The target is maleylacetoacetate isomerase from Pseudomonadota.

Target sequence: MDLYSFFNSSTSYRVRIALVLKGLNIAYHGVNIRVGEQRDAGYIANINASASVPAIVDGDFRLAQSLAIIDWLDVTHPEPRLIPVEPVLRARVLEFANAIACDIHPVNNLRILKYLTDVLKVTPEQKDAWYKHWIAEGMGTVERLLAQRSVAQVGPWAFGAEPTLADICLVPQIANALRMDCDLSAFPRALAVFQHAKQHPAFDAAQPDRQPDYVQ

Starting binder: MDDDDITKKFLLRRVLKFLKDSDDELDMAEIAALMLILLKKDGGPDAEKLKKILKKLLKKVKSGNVNDSDKEVLKAVIDLFLKFIKKKK

Modelled complex:
Amino acid sequence: MDLYSFFNSSTSYRVRIALVLKGLNIAYHGVNIRVGEQRDAGYIANINASASVPAIVDGDFRLAQSLAIIDWLDVTHPEPRLIPVEPVLRARVLEFANAIACDIHPVNNLRILKYLTDVLKVTPEQKDAWYKHWIAEGMGTVERLLAQRSVAQVGPWAFGAEPTLADICLVPQIANALRMDCDLSAFPRALAVFQHAKQHPAFDAAQPDRQPDYVQ
Amino acid sequence: MDDDDITKKFLLRRVLKFLKDSDDELDMAEIAALMLILLKKDGGPDAEKLKKILKKLLKKVKSGNVNDSDKEVLKAVIDLFLKFIKKKK
Repeated sequence: MDLYSFFNSSTSYRVRIALVLKGLNIAYHGVNIRVGEQRDAGYIANINASASVPAIVDGDFRLAQSLAIIDWLDVTHPEPRLIPVEPVLRARVLEFANAIACDIHPVNNLRILKYLTDVLKVTPEQKDAWYKHWIAEGMGTVERLLAQRSVAQVGPWAFGAEPTLADICLVPQIANALRMDCDLSAFPRALAVFQHAKQHPAFDAAQPDRQPDYVQ
Repeated sequence: MDDDDITKKFLLRRVLKFLKDSDDELDMAEIAALMLILLKKDGGPDAEKLKKILKKLLKKVKSGNVNDSDKEVLKAVIDLFLKFIKKKK
């Protein structure tokens, strides 16, 4: 199985965590999205028609979208389950994961930030204010979702004793926000999960600075 | 101060706020889980004793078997936890 990833891509980080949690061996391929390698004609034609990271290749099978990839890994390598099978817990994990994957990341990813600066000509201060605004809005939702858990669903992970897709989406988003100098002091439940995850070998191994394509 | 130290300071403030403001079952479960997170890398007899008490308390709260004496145990454990963190620093 081949993984196409950029070390500092939050969505690539999600897939790296899932692969380590499942104990899967992969061939790592760095794709430098800072210089547009994901838009190379050969990459689009042969690896990922969406011109993005992450993507996996397994024989003739090619798949993009971090949540689709993780669902595929759950179906094909079910131990451990990252998306629960019990209907209520599954629904809460998916709701939480999609609050990040649909509502936070898509408005704050590299292509949006570059469009703000390169096409809309916003100042660095305006770009920073945009990023921080959507982190605060999205993390507010995340914190409220955690505060509304049943007692049975309480930590140390977002939804109980084991990591799920919820943590896999949350941890990369918090890591990105901290790198962008966001103040997360209003979101202590989310920060508690992040602190717990940092101490886990799989989440540690998946960190951006541990990847073969890492540059300072 | 790095991001890890800043995060731990915010989390310690939440532990302290519990003593002041709330003792409902969700807050009790969250505070017990939070102290376990902050103790995870700590070893030795005092740390292991705190972890054991917190794990037992968290299990009782999550199963709905909480009484008024369990709330007092949690407050006493918070005191012991804070003393442990101060000695370590």

All structures and binding effects here are computed, not measured, and would need experiments to confirm them.

Problem: Does D3M+F10S improve the starting binder's fit? In its first helix, D3 grazes target L178 and F10 rests on target S185.

Solution: No, predicted binding worsens sharply, so the starting design remains the current lead. The variant has no reliable pose, and neither mutation can be singled out.

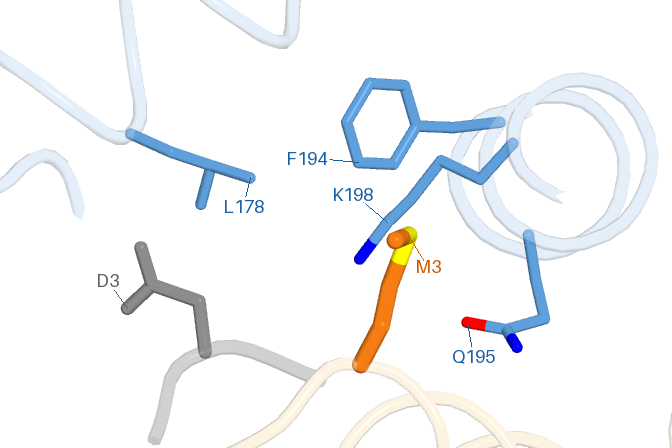
D3M overlaid on the earlier pose near target L178 and Q195, with the old side chain gray, the new one orange and target residues blue. Dashes in these pictures mark polar contacts in a single prediction; the text follows the consensus of the predictions, so the two can differ.

Problem: Imagine changing only E25L, where the binder's second helix brushes target V151. How would affinity compare?

Solution: Predicted affinity is much lower, with no trustworthy pose. Leucine might seem a natural partner for valine, and the faint original contact doesn't explain the loss.

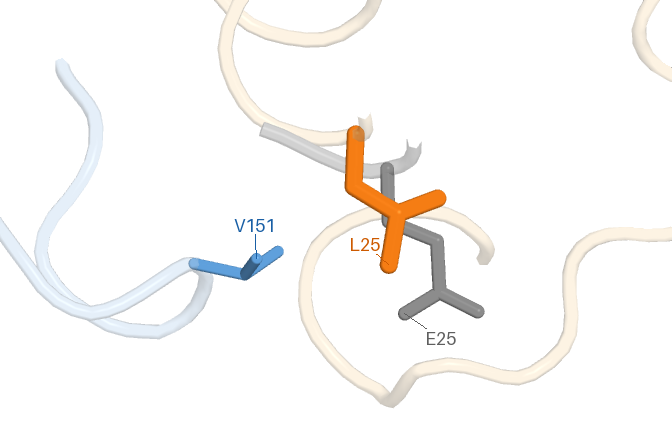
E25L overlaid on the earlier pose beside target V151.

Problem: Would F10Y+A29G be a gain or a loss? Binder F10 meets target S185, while A29 sits against target V154.

Solution: A large predicted loss, with placement uncertain. Glycine may loosen the second helix, though tyrosine's added hydroxyl could also matter.

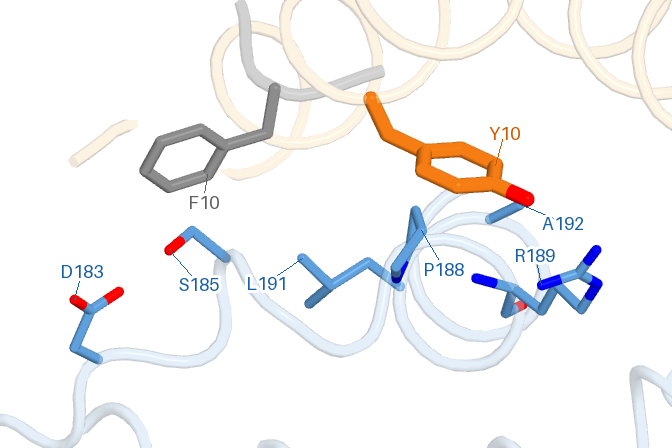
F10Y overlaid on the earlier pose near target S185 and L191.

Problem: Any binding penalty from D4Q+K62V? Binder D4 hydrogen-bonds to target Q195 and forms a salt bridge with K198. Binder K62, in the third helix, lies against target V151 and A152 and hydrogen-bonds to the V154 backbone.

Solution: Yes, a heavy predicted penalty. The new contacts are unclear, but glutamine lacks the charge for a salt bridge and valine lacks lysine's reach, so either could contribute.

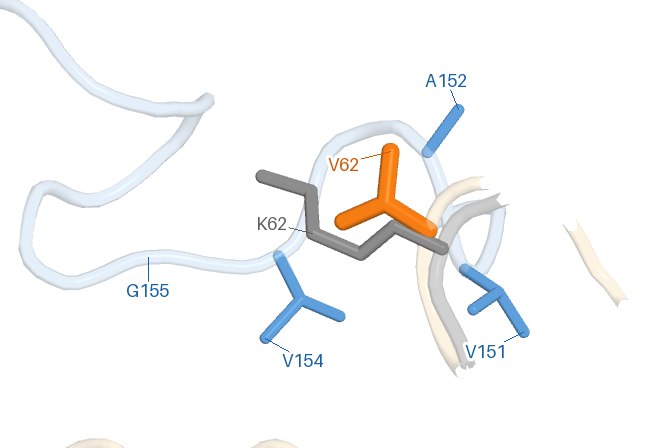
K62V overlaid on the earlier pose near target V151, A152 and V154.

Problem: Does R14H improve complementarity? Binder R14 leans on target P188, close to the like charge of target R189.

Solution: No, predicted binding worsens, and no dependable pose emerges. Arginine's packing may be worth more than any relief from repulsion.

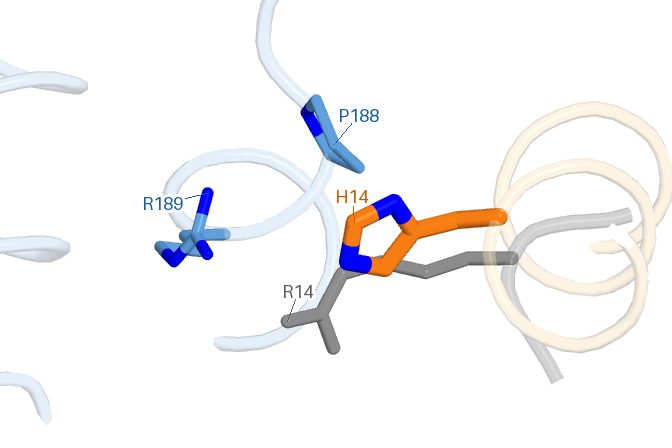
R14H beside target P188 and R189.

Problem: Suppose the current lead carries D3Q+K40G. Binder D3 skims target L178, and K40 contacts target H196 and Q199. What happens to affinity?

Solution: It is predicted to fall steeply. The binding geometry is unresolved, but glycine plausibly gives up lysine's packing and weakens the end of the second helix.

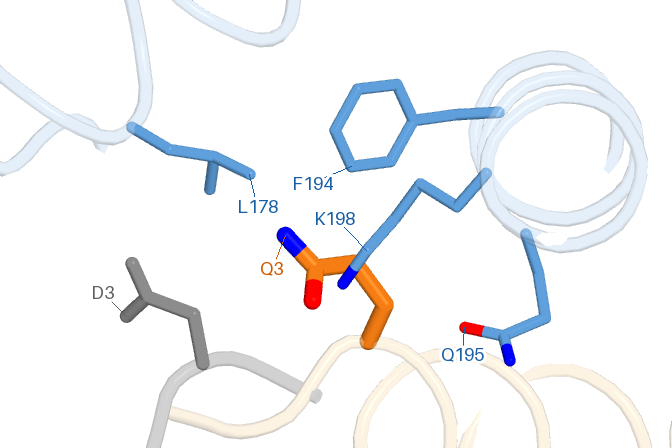
D3Q overlaid on the earlier pose near target L178 and K198.

Problem: Is D3N+A29I a gain or a loss? Binder D3 only just reaches target L178, while A29 nestles against target V154.

Solution: A large computed loss, without a credible pose. Branched isoleucine may crowd a spot that accommodates alanine, although its effect is not isolated.

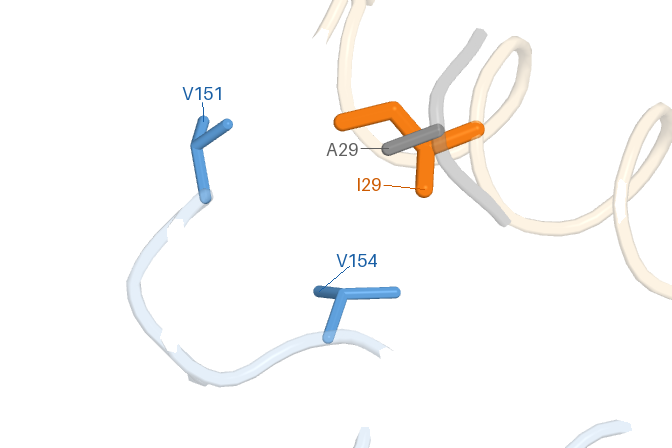
A29I beside target V151 and V154.

Problem: Is there a cost to E25Y+L26Y? Both binder residues face target V151, E25 glancingly and L26 more closely.

Solution: Yes, a steep predicted cost. Adjacent aromatic rings may be too bulky beside this target loop, but there is no firm pose to check.

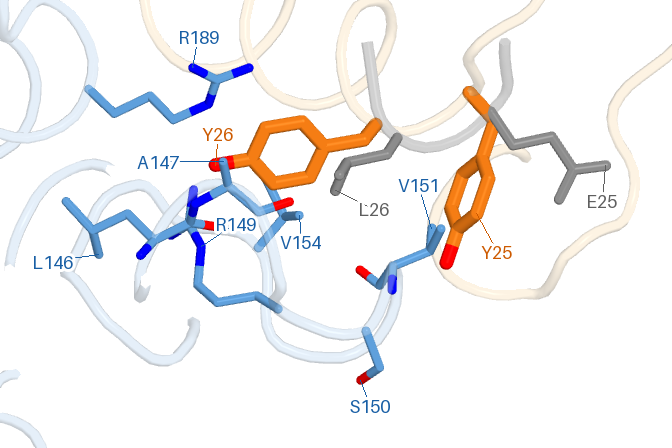
E25Y+L26Y overlaid on the earlier pose near target R149, V151 and V154.

Problem: Does E25R+A29G make a better match? Binder E25 lightly touches target V151, and A29 abuts target V154.

Solution: No, modelled binding is far weaker and the pose uncertain. Both designs containing A29G fare badly, consistent with a helix penalty, but each has a second mutation.

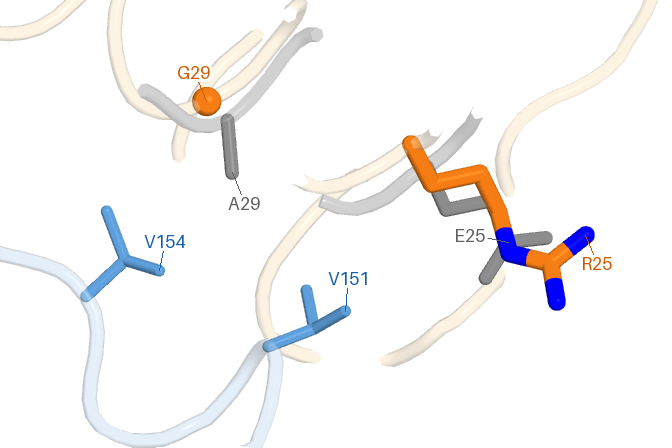
E25R+A29G overlaid on the earlier pose beside target V151 and V154.

Problem: Picture the current lead with D4E+L11R. Binder D4 makes polar contacts with target Q195 and K198, while L11 sits among target P188, L191, A192 and Q195. How does affinity compare?

Solution: Expected affinity is much lower. No convincing pose results, but pushing charged arginine into a largely nonpolar patch is a likely cause.

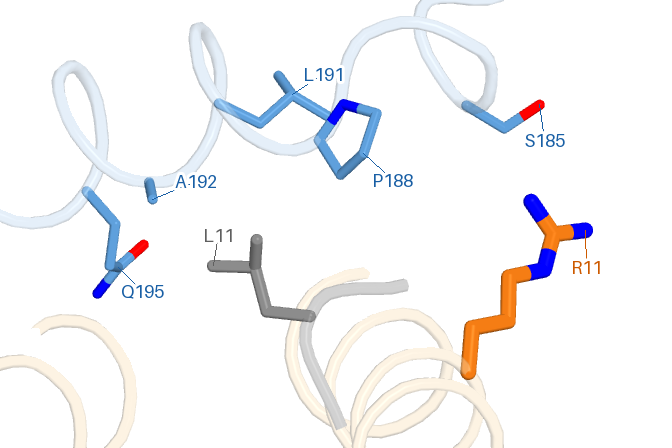
L11R overlaid on the earlier pose among target P188, L191 and A192.

Problem: Would L26I+E30Q help or hurt? Binder L26 contacts target V151, while E30 lies against target V154 and forms salt bridges with R149 and R189.

Solution: It is predicted to hurt badly, leaving the starting design in the lead. The new contacts cannot be trusted, but neutralizing the partner of those arginines is probably costly.

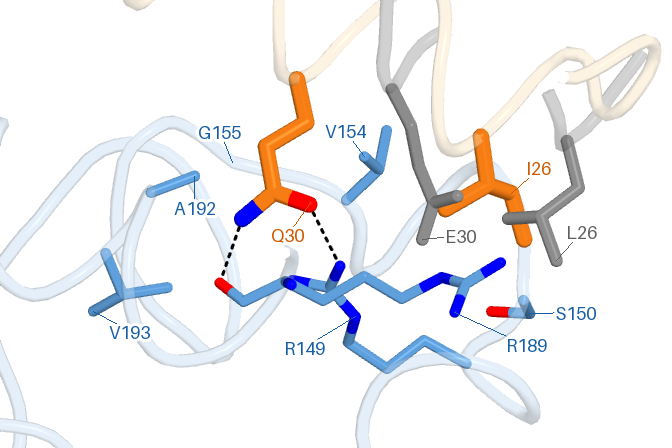
L26I+E30Q near target R149, V154 and R189.

Problem: Any penalty from A33Y+V61L? Binder A33, in the second helix, scarcely reaches target V154, and V61, in the third, grazes target V151.

Solution: None; it's a large predicted bonus, and this becomes the current lead. Y33 spreads across target V154, G155 and P156, while L61 still only grazes V151. Binder L26 also gains contact with target V154 as A29 loses it. A broad ring suits the exposed surface of a glycine-proline loop, so tyrosine plausibly helps, though neither mutation is tested alone.

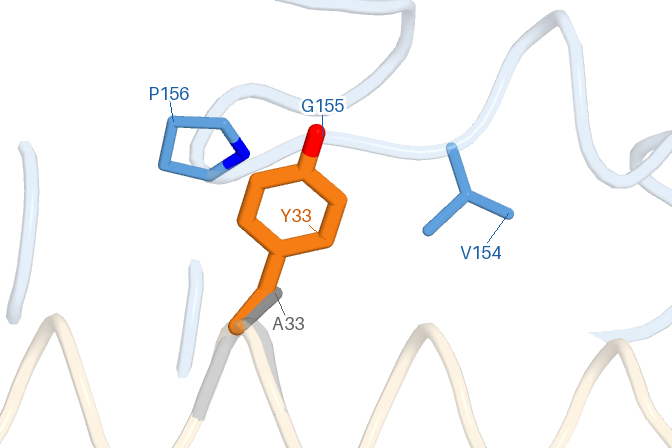
A33Y beside target V154, G155 and P156.

Problem: Does K40L improve the fit? In the current lead, binder K40 rests against target Q199.

Solution: No, predicted binding drops sharply, with no reliable placement. This polar edge may suit a long, flexible lysine better than a greasy leucine.

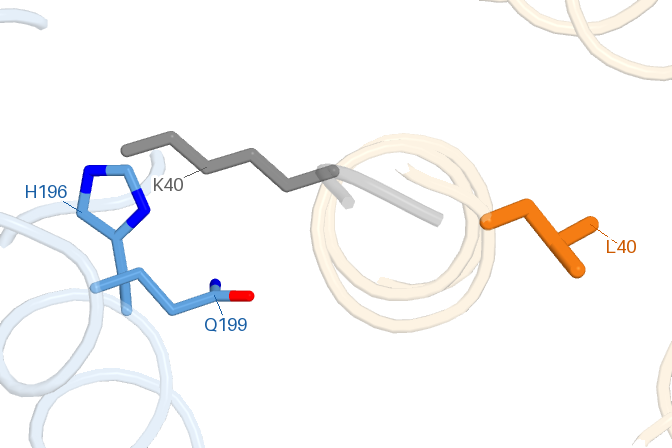
K40L overlaid on the earlier pose near target H196 and Q199.

Problem: Imagine a version differing only by F10H+L11G. Binder F10 now touches target S185 and L191, and L11 still covers the target patch around P188 and A192. How would affinity compare?

Solution: Computed affinity is much lower, and the pose is doubtful. Glycine removes the leucine side chain altogether, which, alongside the L11R design, suggests that position needs nonpolar bulk.

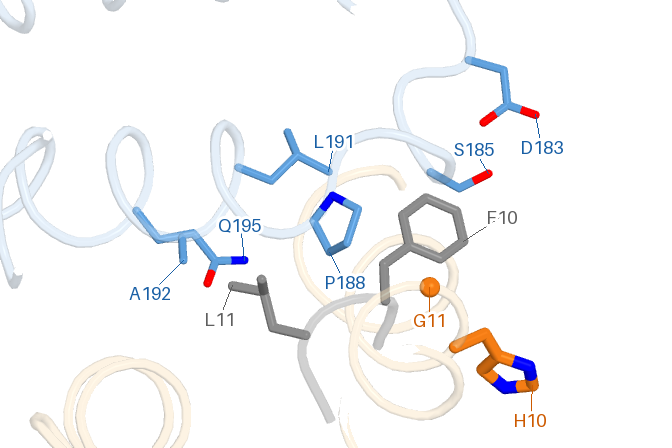
F10H+L11G near target S185, P188 and L191.

Problem: Would T7I be a gain or a loss? Binder T7, in the first helix, lies against target L191.

Solution: A predicted gain, and T7I joins the current lead. I7 keeps the L191 contact and also reaches target F194. Trading threonine's hydroxyl for more hydrocarbon likely suits these nonpolar neighbours, and here the mutation is tested alone.

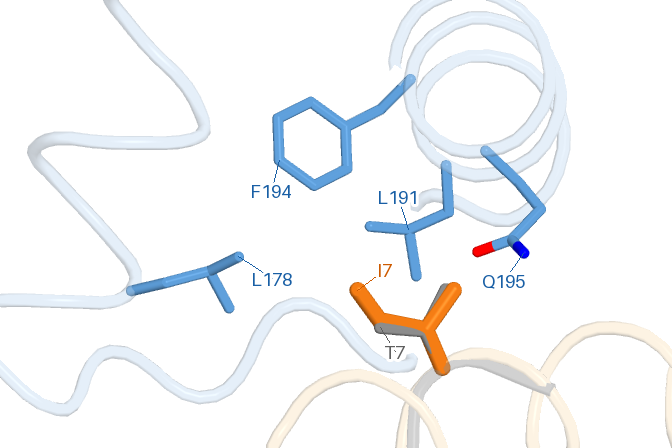
T7I beside target L191 and F194.

Problem: Any binding penalty from R14E+I37M? Binder R14 touches target P188 near R189, while I37 fits among target P156, A192, Q195 and H196.

Solution: Yes, a predicted penalty, so the current lead stands. E14 merely brushes target R189 without forming a salt bridge, and M37 retains only A192. Binder D3 gains a hydrogen bond to target Q195 and binder I6 meets target S185, but D4 loses its links to target Q195 and K198, and I7 loses target F194. The lost contacts seem to outweigh any benefit of reversing the charge.

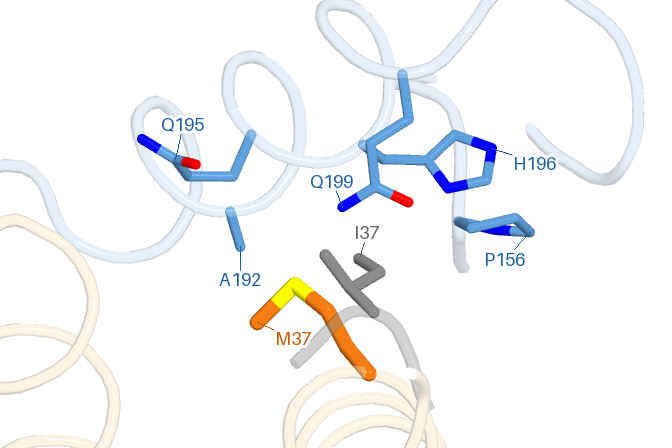
I37M among target P156, A192, Q195 and H196.

Problem: Does F10A+L61I improve complementarity? Binder F10 contacts target S185 and L191, and L61 skims target V151.

Solution: Yes, predicted binding improves, and both mutations are kept. A10 touches only target S185, and I61 still skims V151. Binder D4 loses its hydrogen bond to target Q195, and E30 its contact with target V154. These changes don't explain the gain, but the ring at position 10 appears dispensable here.

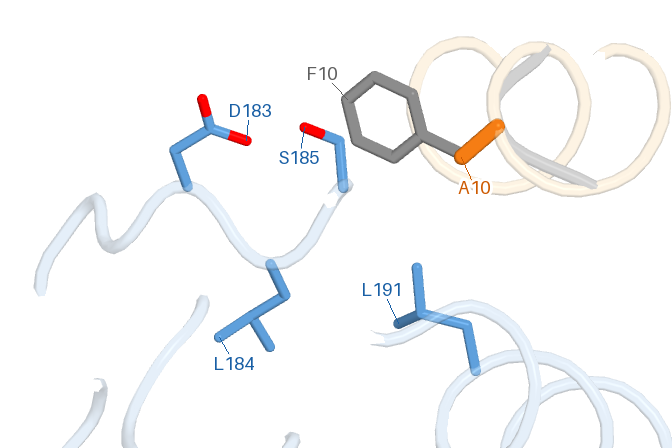
F10A near target S185 and L191.

The best design overall carries T7I+F10A+A33Y+V61I. It has a confidently modelled interface and is predicted to bind far better than the start.

Final binder: MDDDDIIKKALLRRVLKFLKDSDDELDMAEIAYLMLILLKKDGGPDAEKLKKILKKLLKKIKSGNVNDSDKEVLKAVIDLFLKFIKKKK

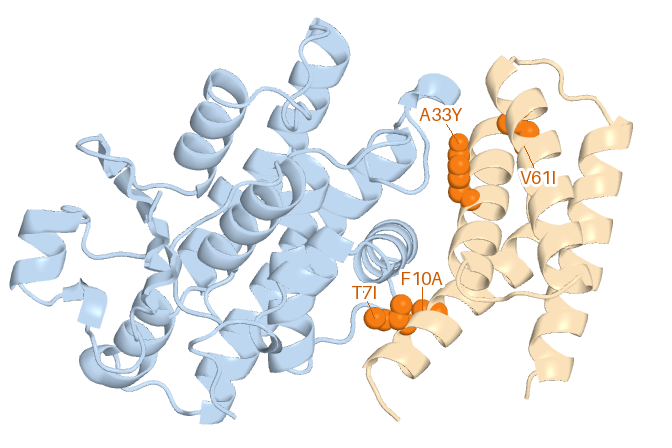
The final complex, with the target pale blue, the binder pale orange and the side chains changed by T7I+F10A+A33Y+V61I as orange spheres.

The predictions favor nonpolar side chains along the target helix: binder I7 against target L191 and F194, L11 against target P188 and A192, and I37 between target P156 and H196. They also favor tyrosine at binder position 33 over the target's V154 to P156 loop, and accept a small alanine at position 10, though both arrive alongside changes at position 61.

Around that core, the favored design keeps acidic binder residues facing positive charges: D4 at target K198, D27 at target R189, and E30 at target R149 and R189. It also keeps long side chains at the edges, with R14 on target P188, K40 and K41 on target Q199, and K62 at the target's V154 backbone.

With the caveat that most mutations come in pairs, the predictions argue against glycine in the contacting helices, charge at binder position 11, neutralizing D4 or E30, and replacing E25, R14 or K40 just because another residue looks like a better chemical match.